Side-chain changes in an antibody Fv designed against ribosomal protein bS18

The target is small ribosomal subunit protein bS18: MEIKKTAKKACRFCEEKKDPSYKNYEELRQFMTERGKIIGRRQTGVCAKHQRMLSREIKRARQLALLPYLVA

The starting Fv, with heavy and light chains each numbered sequentially, is: VH: QVQLVQSGAEVKKPGASVKVSCKAFGYTFTNSHIHWVRQAPGQGLEWVGWILIIVDLTNYAQKFQGRVTMTRDTSISTAYMELSRLRSDDTAVYYCARNDLATGSRVILDYWGQGTMVTVSS VL: DIQMTQSPSSVSASVGDRVTIACRASQSIYNYLNWYQQRPGKAPQLLIYAASTLQSGVPSRFSGSGSGTDFTLTINSLQPEDFATYYCQQGFSQTVTFGGGTKLEIK

Modelled complex:
Amino acid sequence: MEIKKTAKKACRFCEEKKDPSYKNYEELRQFMTERGKIIGRRQTGVCAKHQRMLSREIKRARQLALLPYLVA
Amino acid sequence: QVQLVQSGAEVKKPGASVKVSCKAFGYTFTNSHIHWVRQAPGQGLEWVGWILIIVDLTNYAQKFQGRVTMTRDTSISTAYMELSRLRSDDTAVYYCARNDLATGSRVILDYWGQGTMVTVSS
Amino acid sequence: DIQMTQSPSSVSASVGDRVTIACRASQSIYNYLNWYQQRPGKAPQLLIYAASTLQSGVPSRFSGSGSGTDFTLTINSLQPEDFATYYCQQGFSQTVTFGGGTKLEIK
């Protein structure tokens, strides 16, 4: 039985050996849609560990007025 | 009720440094960014940078990278801007201004200090 | 950086006139555009935020309009205290920029 697999995107944070941080809010912005929604890991290739950290740090950046909430 | 009060005028020689203070009244100082904006005589407004008061995070205009340092002392609700290696074209009025965190990621400068004249002359 | 272009650089007008001032951004800033009034020898004061919302205490003769890249400040029935310099400012980026200013002078 052959299992077909799609091409795997590498997690940027794993490859660069760094973690998401609200202090690098400009980098975090790249993982948000134009309307300010957090982009899912399927589209970005971010691993599950770093996706949880990314979501936490984006939410912190929003509370600190560095990144937007969803735009209506 | 919200008020920003700045330190007095300074006269400096080229090559020196200046440190301007901005004391906040009438609101929770840690719920803000403090921006610094300067204005040379007869000229427009030029953004220098901001400091996010609750954490040690700053953002400086590229023109001032390496020459400006913004700090704060939350125990006395005071922000500071230090500009080093002064030259004659740094002569300007320096303003501090508040951006309340409640505005989200929008930068709205709703209250301004009275300004501090810094004169750099040989 | 987002460039803000303001026009005209100066305008002469009489009390009672209607004046419009234009501000253009080099990219869309949605409605994240603020206007400031600076009277001679004074600090700037926030006049309008979010393109069209008047700050508390600002007279209704002031209005703002626009979105995206093109914005307008309008002063209806100009008063003596309105002779000042006006600045637009984009608040979309955390790297702030101002327009070059418009000086409104008495004719």

All structures and outcomes described here are computed predictions, and none has been tested by experiment.

The first trial combines heavy L52N and L101Y, and the variant is likely to bind less avidly than the starting design, which remains the running best. Heavy L52 in CDR-H2 rests against target L64 and L66, while heavy L101 in CDR-H3 grazes target Q63, L64 and A65. The variant cannot be placed reliably, so its contacts are unknown. A polar asparagine may suit the target leucines poorly, although the bulkier tyrosine could also be responsible.

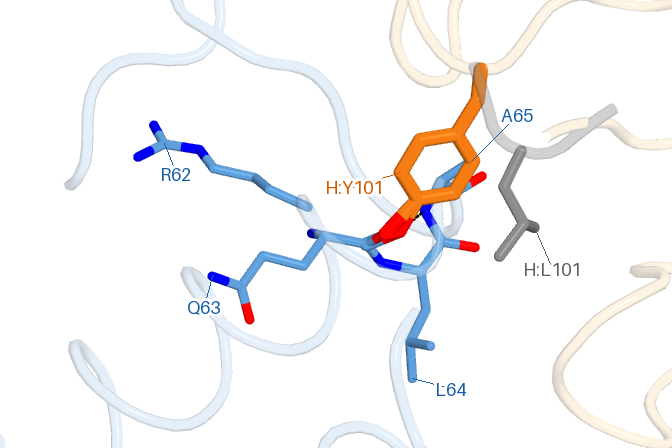
Heavy L101Y beside target R62, Q63, L64 and A65, with the old side chain gray, the new one orange and target residues blue. Dashes in these pictures mark polar contacts in a single prediction; the text follows the consensus of the predictions, so the two can differ.

Heavy I54L with L57R is predicted to reduce target engagement greatly. In CDR-H2, heavy I54 only brushes target L64, whereas heavy L57 lies against target K23, Y25 and L66. No dependable binding geometry emerges. Arginine would bring positive charge near the target lysine and replace a nonpolar contact, a plausible cost that this pairing does not isolate.

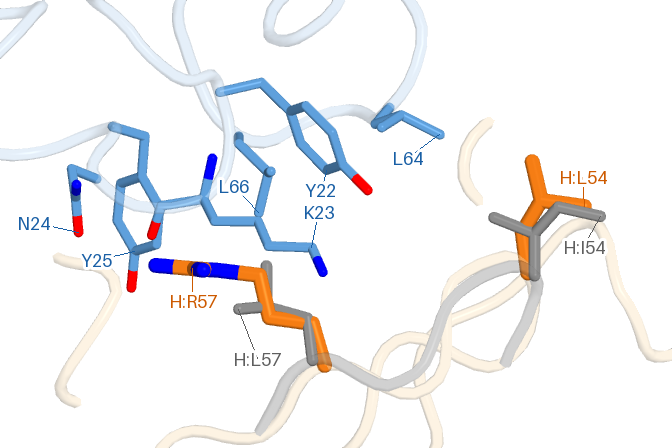
Heavy L57R and I54L, overlaid on the earlier design's pose, with target Y22, K23, N24, Y25, L64 and L66.

After heavy V55M, the binder is expected to hold the target more loosely than the running best does. The CDR-H2 valine meets target Y22, but the methionine's placement is uncertain. A compact, branched side chain may fit here better than a long, flexible one.

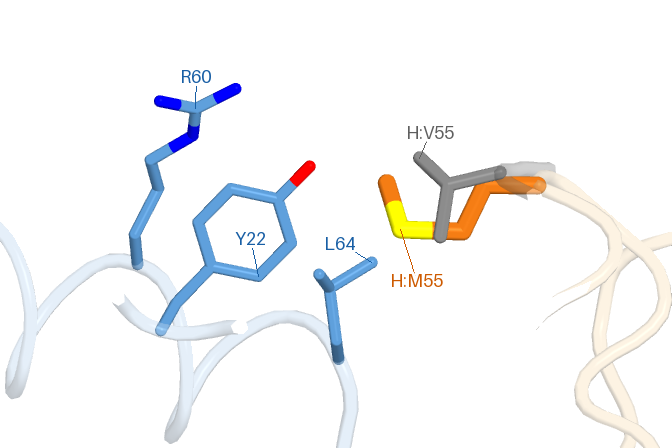
Heavy V55M with target Y22, R60 and L64.

With heavy S105N and light Q94P, predicted affinity falls. Heavy S105 in CDR-H3 contacts target L67 and P68, and light Q94 in CDR-L3 leans on target Y25 while hydrogen bonding to the backbone of target A65. The new contacts are unresolved. Proline cannot make that bond and restricts the loop, while asparagine needs more room than serine, so either change could contribute.

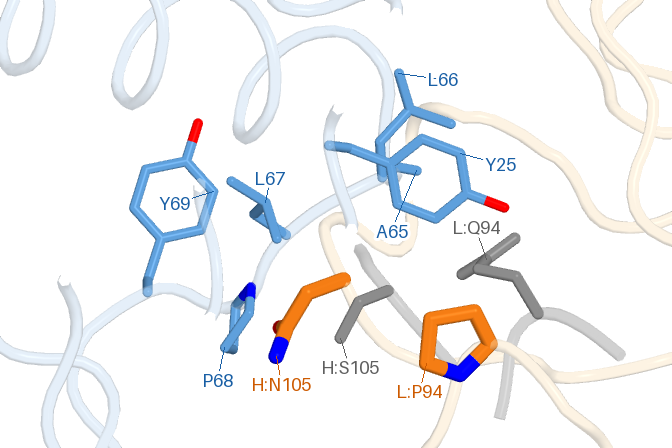
Heavy S105N and light Q94P with target Y25, A65, L66, L67, P68 and Y69.

The form carrying heavy W50L and G104M is modelled as gripping the target much less tightly. Heavy W50 in CDR-H2 lies across target Y25 and L66, and heavy G104 in CDR-H3 just reaches target A65. Without a trustworthy model of the new complex, both the loss of a broad aromatic surface and crowding at the former glycine are possible explanations.

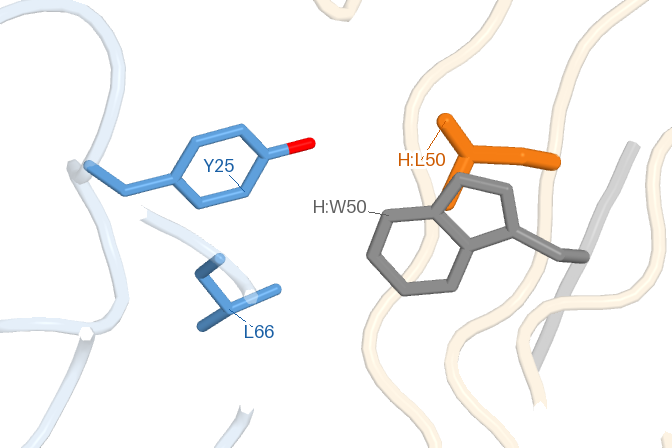
Heavy W50L with target Y25 and L66.

Heavy V107P, evaluated alone, is computed to bind more weakly than the running best. This CDR-H3 valine has no persistent target contact, and the variant's pose is unsettled, so contacts do not explain the result. Proline may alter the shape of the loop.

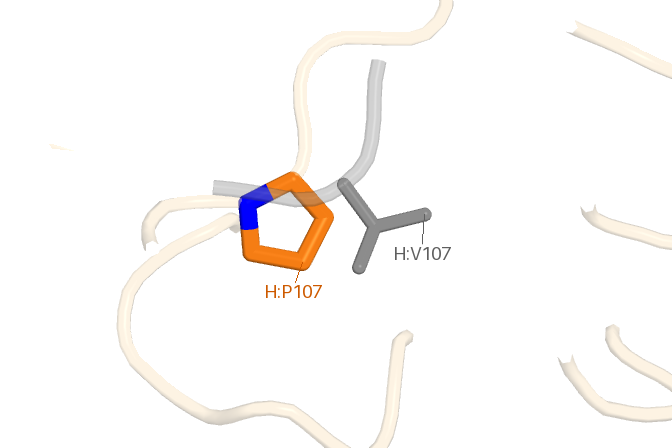
Heavy V107P, with no target residue close enough to be drawn.

The heavy H33V and G104N variant is likely to bind far less avidly than the running best. Heavy H33 in CDR-H1 sits against target A65, which heavy G104 also skims. Neither replacement can be located with confidence. Valine may be too short to stand in for the ring, or asparagine may disturb a loop that relies on glycine's flexibility.

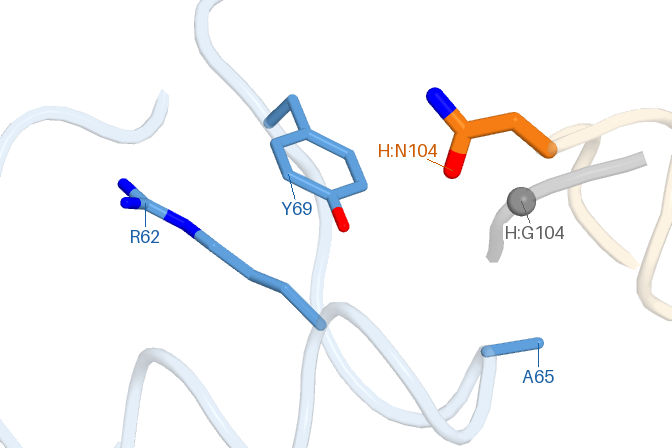
Heavy G104N, overlaid on the earlier design's pose, with target R62, A65 and Y69.

The predicted effect of heavy W50E with light Q94M is reduced target engagement. Both original residues contact target Y25, and the variant has no well-defined pose. Glutamate would put a charge beside target Y25 and L66 in place of tryptophan, and methionine lacks the amide that bonds to the target A65 backbone. Their effects cannot be separated.

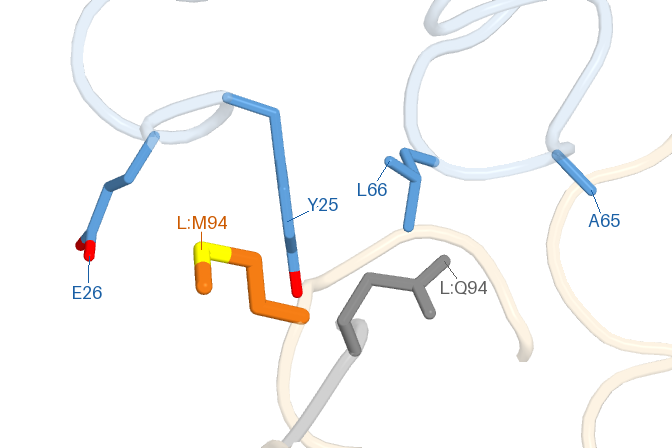
Light Q94M with target Y25, E26, A65 and L66.

After heavy H33I and S105A, the binder is expected to hold on far more loosely than the running best does. These changes remove the ring that meets target A65 and the hydroxyl of the serine beside target L67 and P68. The resulting interface is uncertain. As with valine, a branched aliphatic residue may be a poor substitute at heavy 33, but both trials include another change.

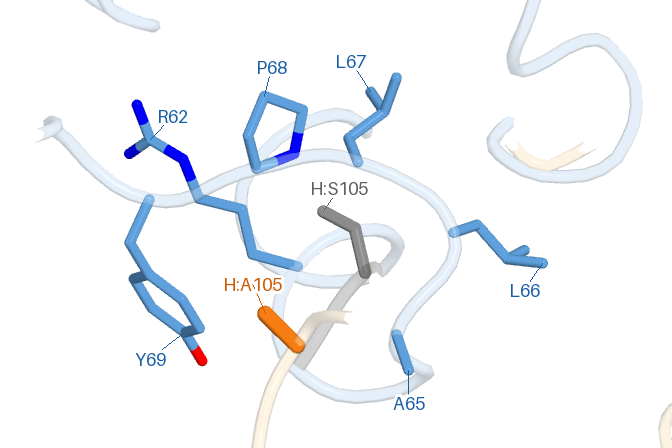
Heavy S105A with target R62, A65, L66, L67, P68 and Y69.

Computed affinity after heavy G104A and light Y30R is reduced. Light Y30 in CDR-L1 hydrogen bonds to target E34, and heavy G104 lies at the edge of target A65. Arginine could in principle pair with the glutamate, but no reliable structure supports such a salt bridge. The lost tyrosine or the added methyl group could each account for the decline.

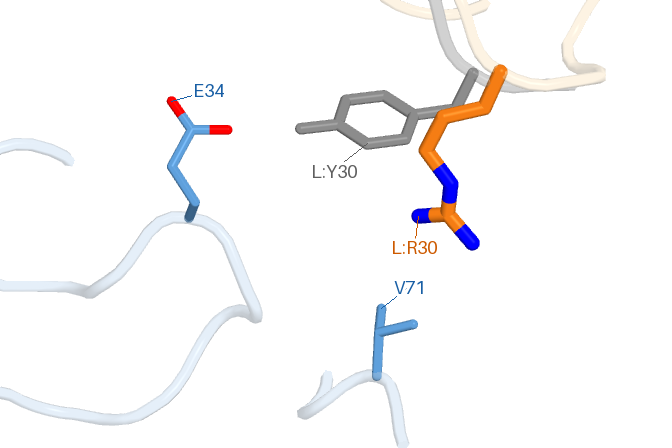
Light Y30R with target E34 and V71.

The heavy L101I form is predicted to grip the target about as tightly as the running best. Where leucine only grazes target Q63, L64 and A65, isoleucine settles against L64 and A65. The closer contact brings no clear benefit, perhaps because the isomers offer similar nonpolar surface, and the change is not carried forward.

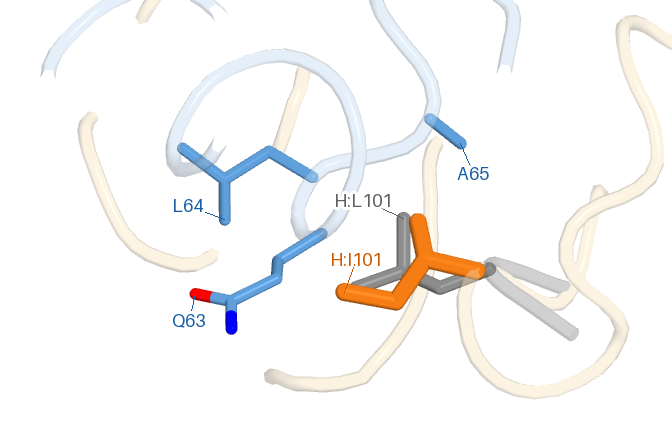
Heavy L101I with target Q63, L64 and A65.

Heavy H33F, evaluated alone, is computed to bind far more strongly and becomes the running best. Histidine contacts target A65, whereas phenylalanine covers both A65 and L66. Elsewhere, heavy V55 gains contact with target L64, and light Y30 with target A72. A larger, nonpolar ring probably suits this hydrophobic stretch. The earlier valine and isoleucine variants hint that shape matters as well as hydrophobicity, although their accompanying changes cloud the comparison.

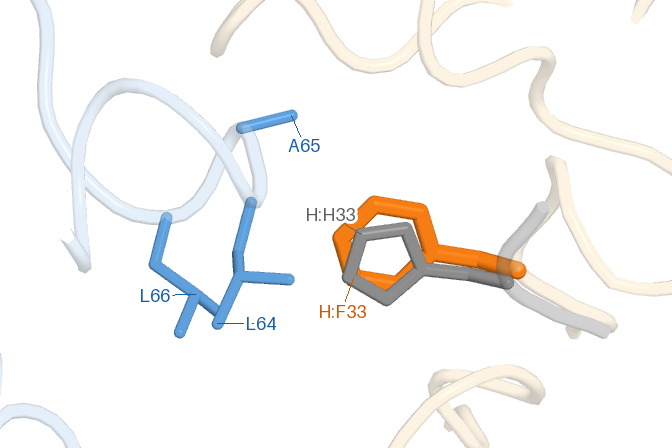
Heavy H33F with target L64, A65 and L66.

With heavy F33 retained, the heavy L57Y variant is likely to bind far less avidly than the running best. The leucine nestles against target K23 and L66, while the tyrosine variant cannot be positioned dependably. Together with the earlier arginine variant, this suggests that the site has little tolerance for larger, more polar side chains.

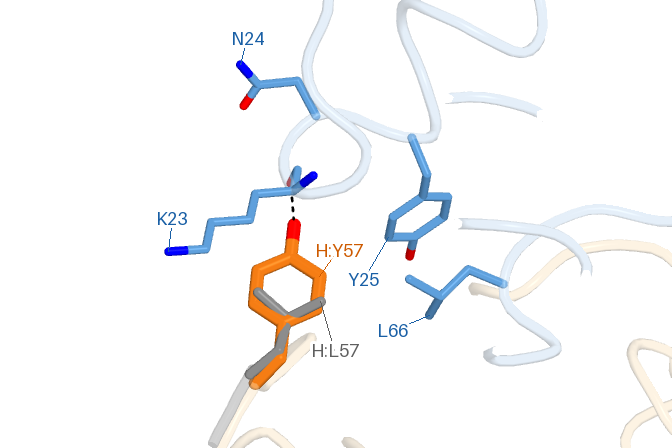
Heavy L57Y with target K23, N24, Y25 and L66.

Heavy N59Q with G104P sharply reduces predicted target engagement. Heavy N59 in CDR-H2 makes only glancing contact with target Y25, as heavy G104 does with target A65, and the new arrangement is undetermined. Methionine, asparagine, alanine and proline at heavy 104 all appear in variants that fare worse. This fits a need for glycine's small size or backbone freedom, though none is tested alone.

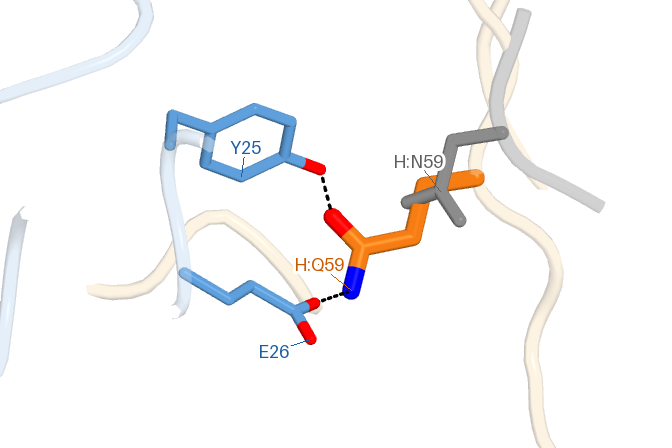
Heavy N59Q with target Y25 and E26.

After heavy S105N and V107P, the binder is expected to hold the target much more loosely than the running best does. Heavy S105 adjoins target L67 and P68, heavy V107 has no lasting contact, and the variant yields no credible pose. Proline is already unfavorable alone in the starting design, so a distorted CDR-H3 is plausible, with the asparagine's share unknown.

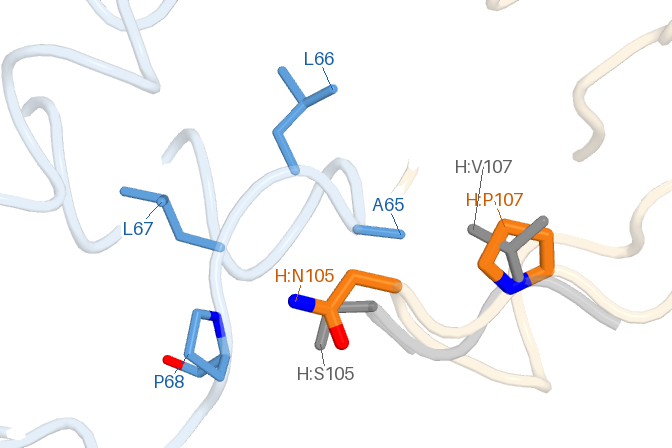
Heavy S105N and V107P with target A65, L66, L67 and P68.

Predicted affinity after heavy N99Q and T103N is improved, and both CDR-H3 changes enter the running best. Heavy N99 has no stable target contact, but the longer glutamine just reaches target A65. Heavy 103 makes no steady contact before or after. Meanwhile, heavy S105 loses target P68, and light Q94 loses its hydrogen bond to the target A65 backbone. These contacts do not readily explain the gain, and neither change can be credited alone.

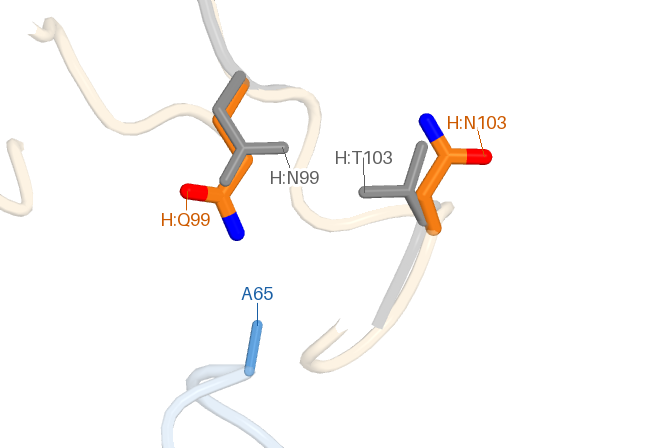
Heavy N99Q and T103N with target A65.

The form with heavy N59F and Q99Y is modelled as gripping far less tightly, and neither change is kept. Heavy F59 only brushes target Y25, as the asparagine does. Heavy Y99 meets target A65 more fully than glutamine, and light Q94 gains a hydrogen bond to the target L66 backbone. However, heavy V55, L57 and S105 lose their respective contacts with target L64, K23 and L67. The added bulk may shift the target away from the surrounding loops.

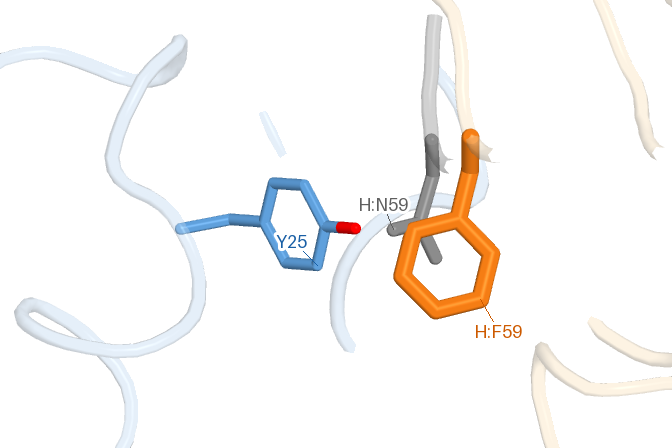
Heavy N59F with target Y25.

The best design overall carries heavy H33F, N99Q and T103N and is predicted to bind far more strongly than the start, with moderate confidence in its modelled interface. Its sequence is: VH: QVQLVQSGAEVKKPGASVKVSCKAFGYTFTNSFIHWVRQAPGQGLEWVGWILIIVDLTNYAQKFQGRVTMTRDTSISTAYMELSRLRSDDTAVYYCARQDLANGSRVILDYWGQGTMVTVSS VL: DIQMTQSPSSVSASVGDRVTIACRASQSIYNYLNWYQQRPGKAPQLLIYAASTLQSGVPSRFSGSGSGTDFTLTINSLQPEDFATYYCQQGFSQTVTFGGGTKLEIK

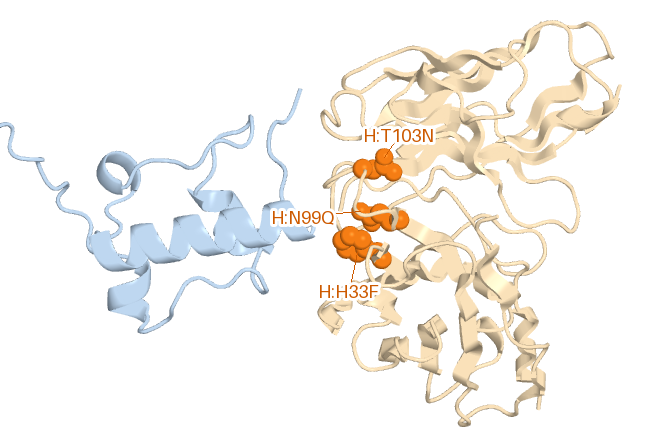
The whole final complex, with the target pale blue, the binder pale orange and side chains that differ from the start as orange spheres.

The predictions favor a largely nonpolar surface around target L64, A65, L66 and Y25. The clearest preference is for phenylalanine at heavy 33, against target A65 and L66. Around it, the favored design keeps aromatic heavy W50 on target Y25 and L66, and moderately sized aliphatic residues nearby: heavy L52 on target L66, heavy V55 and L101 on target L64, and heavy L57 on target K23, Y25 and L66. Isoleucine serves about equally at heavy 101 in the starting design. Small heavy S105 meets target L67, and heavy Q99 and N103 are favored as a pair. Light Q94 rests on target Y25, light F92 on target V71, and light Y30 hydrogen bonds to target E34 while contacting target V71 and A72.

The predictions disfavor methionine at heavy 55, tyrosine at heavy 57 and proline at heavy 107, each tested alone. Paired changes argue more tentatively against placing charged or polar residues at the hydrophobic contacts of CDR-H2, replacing heavy G104 or S105, and adding aromatic bulk at heavy 59 and 99 together.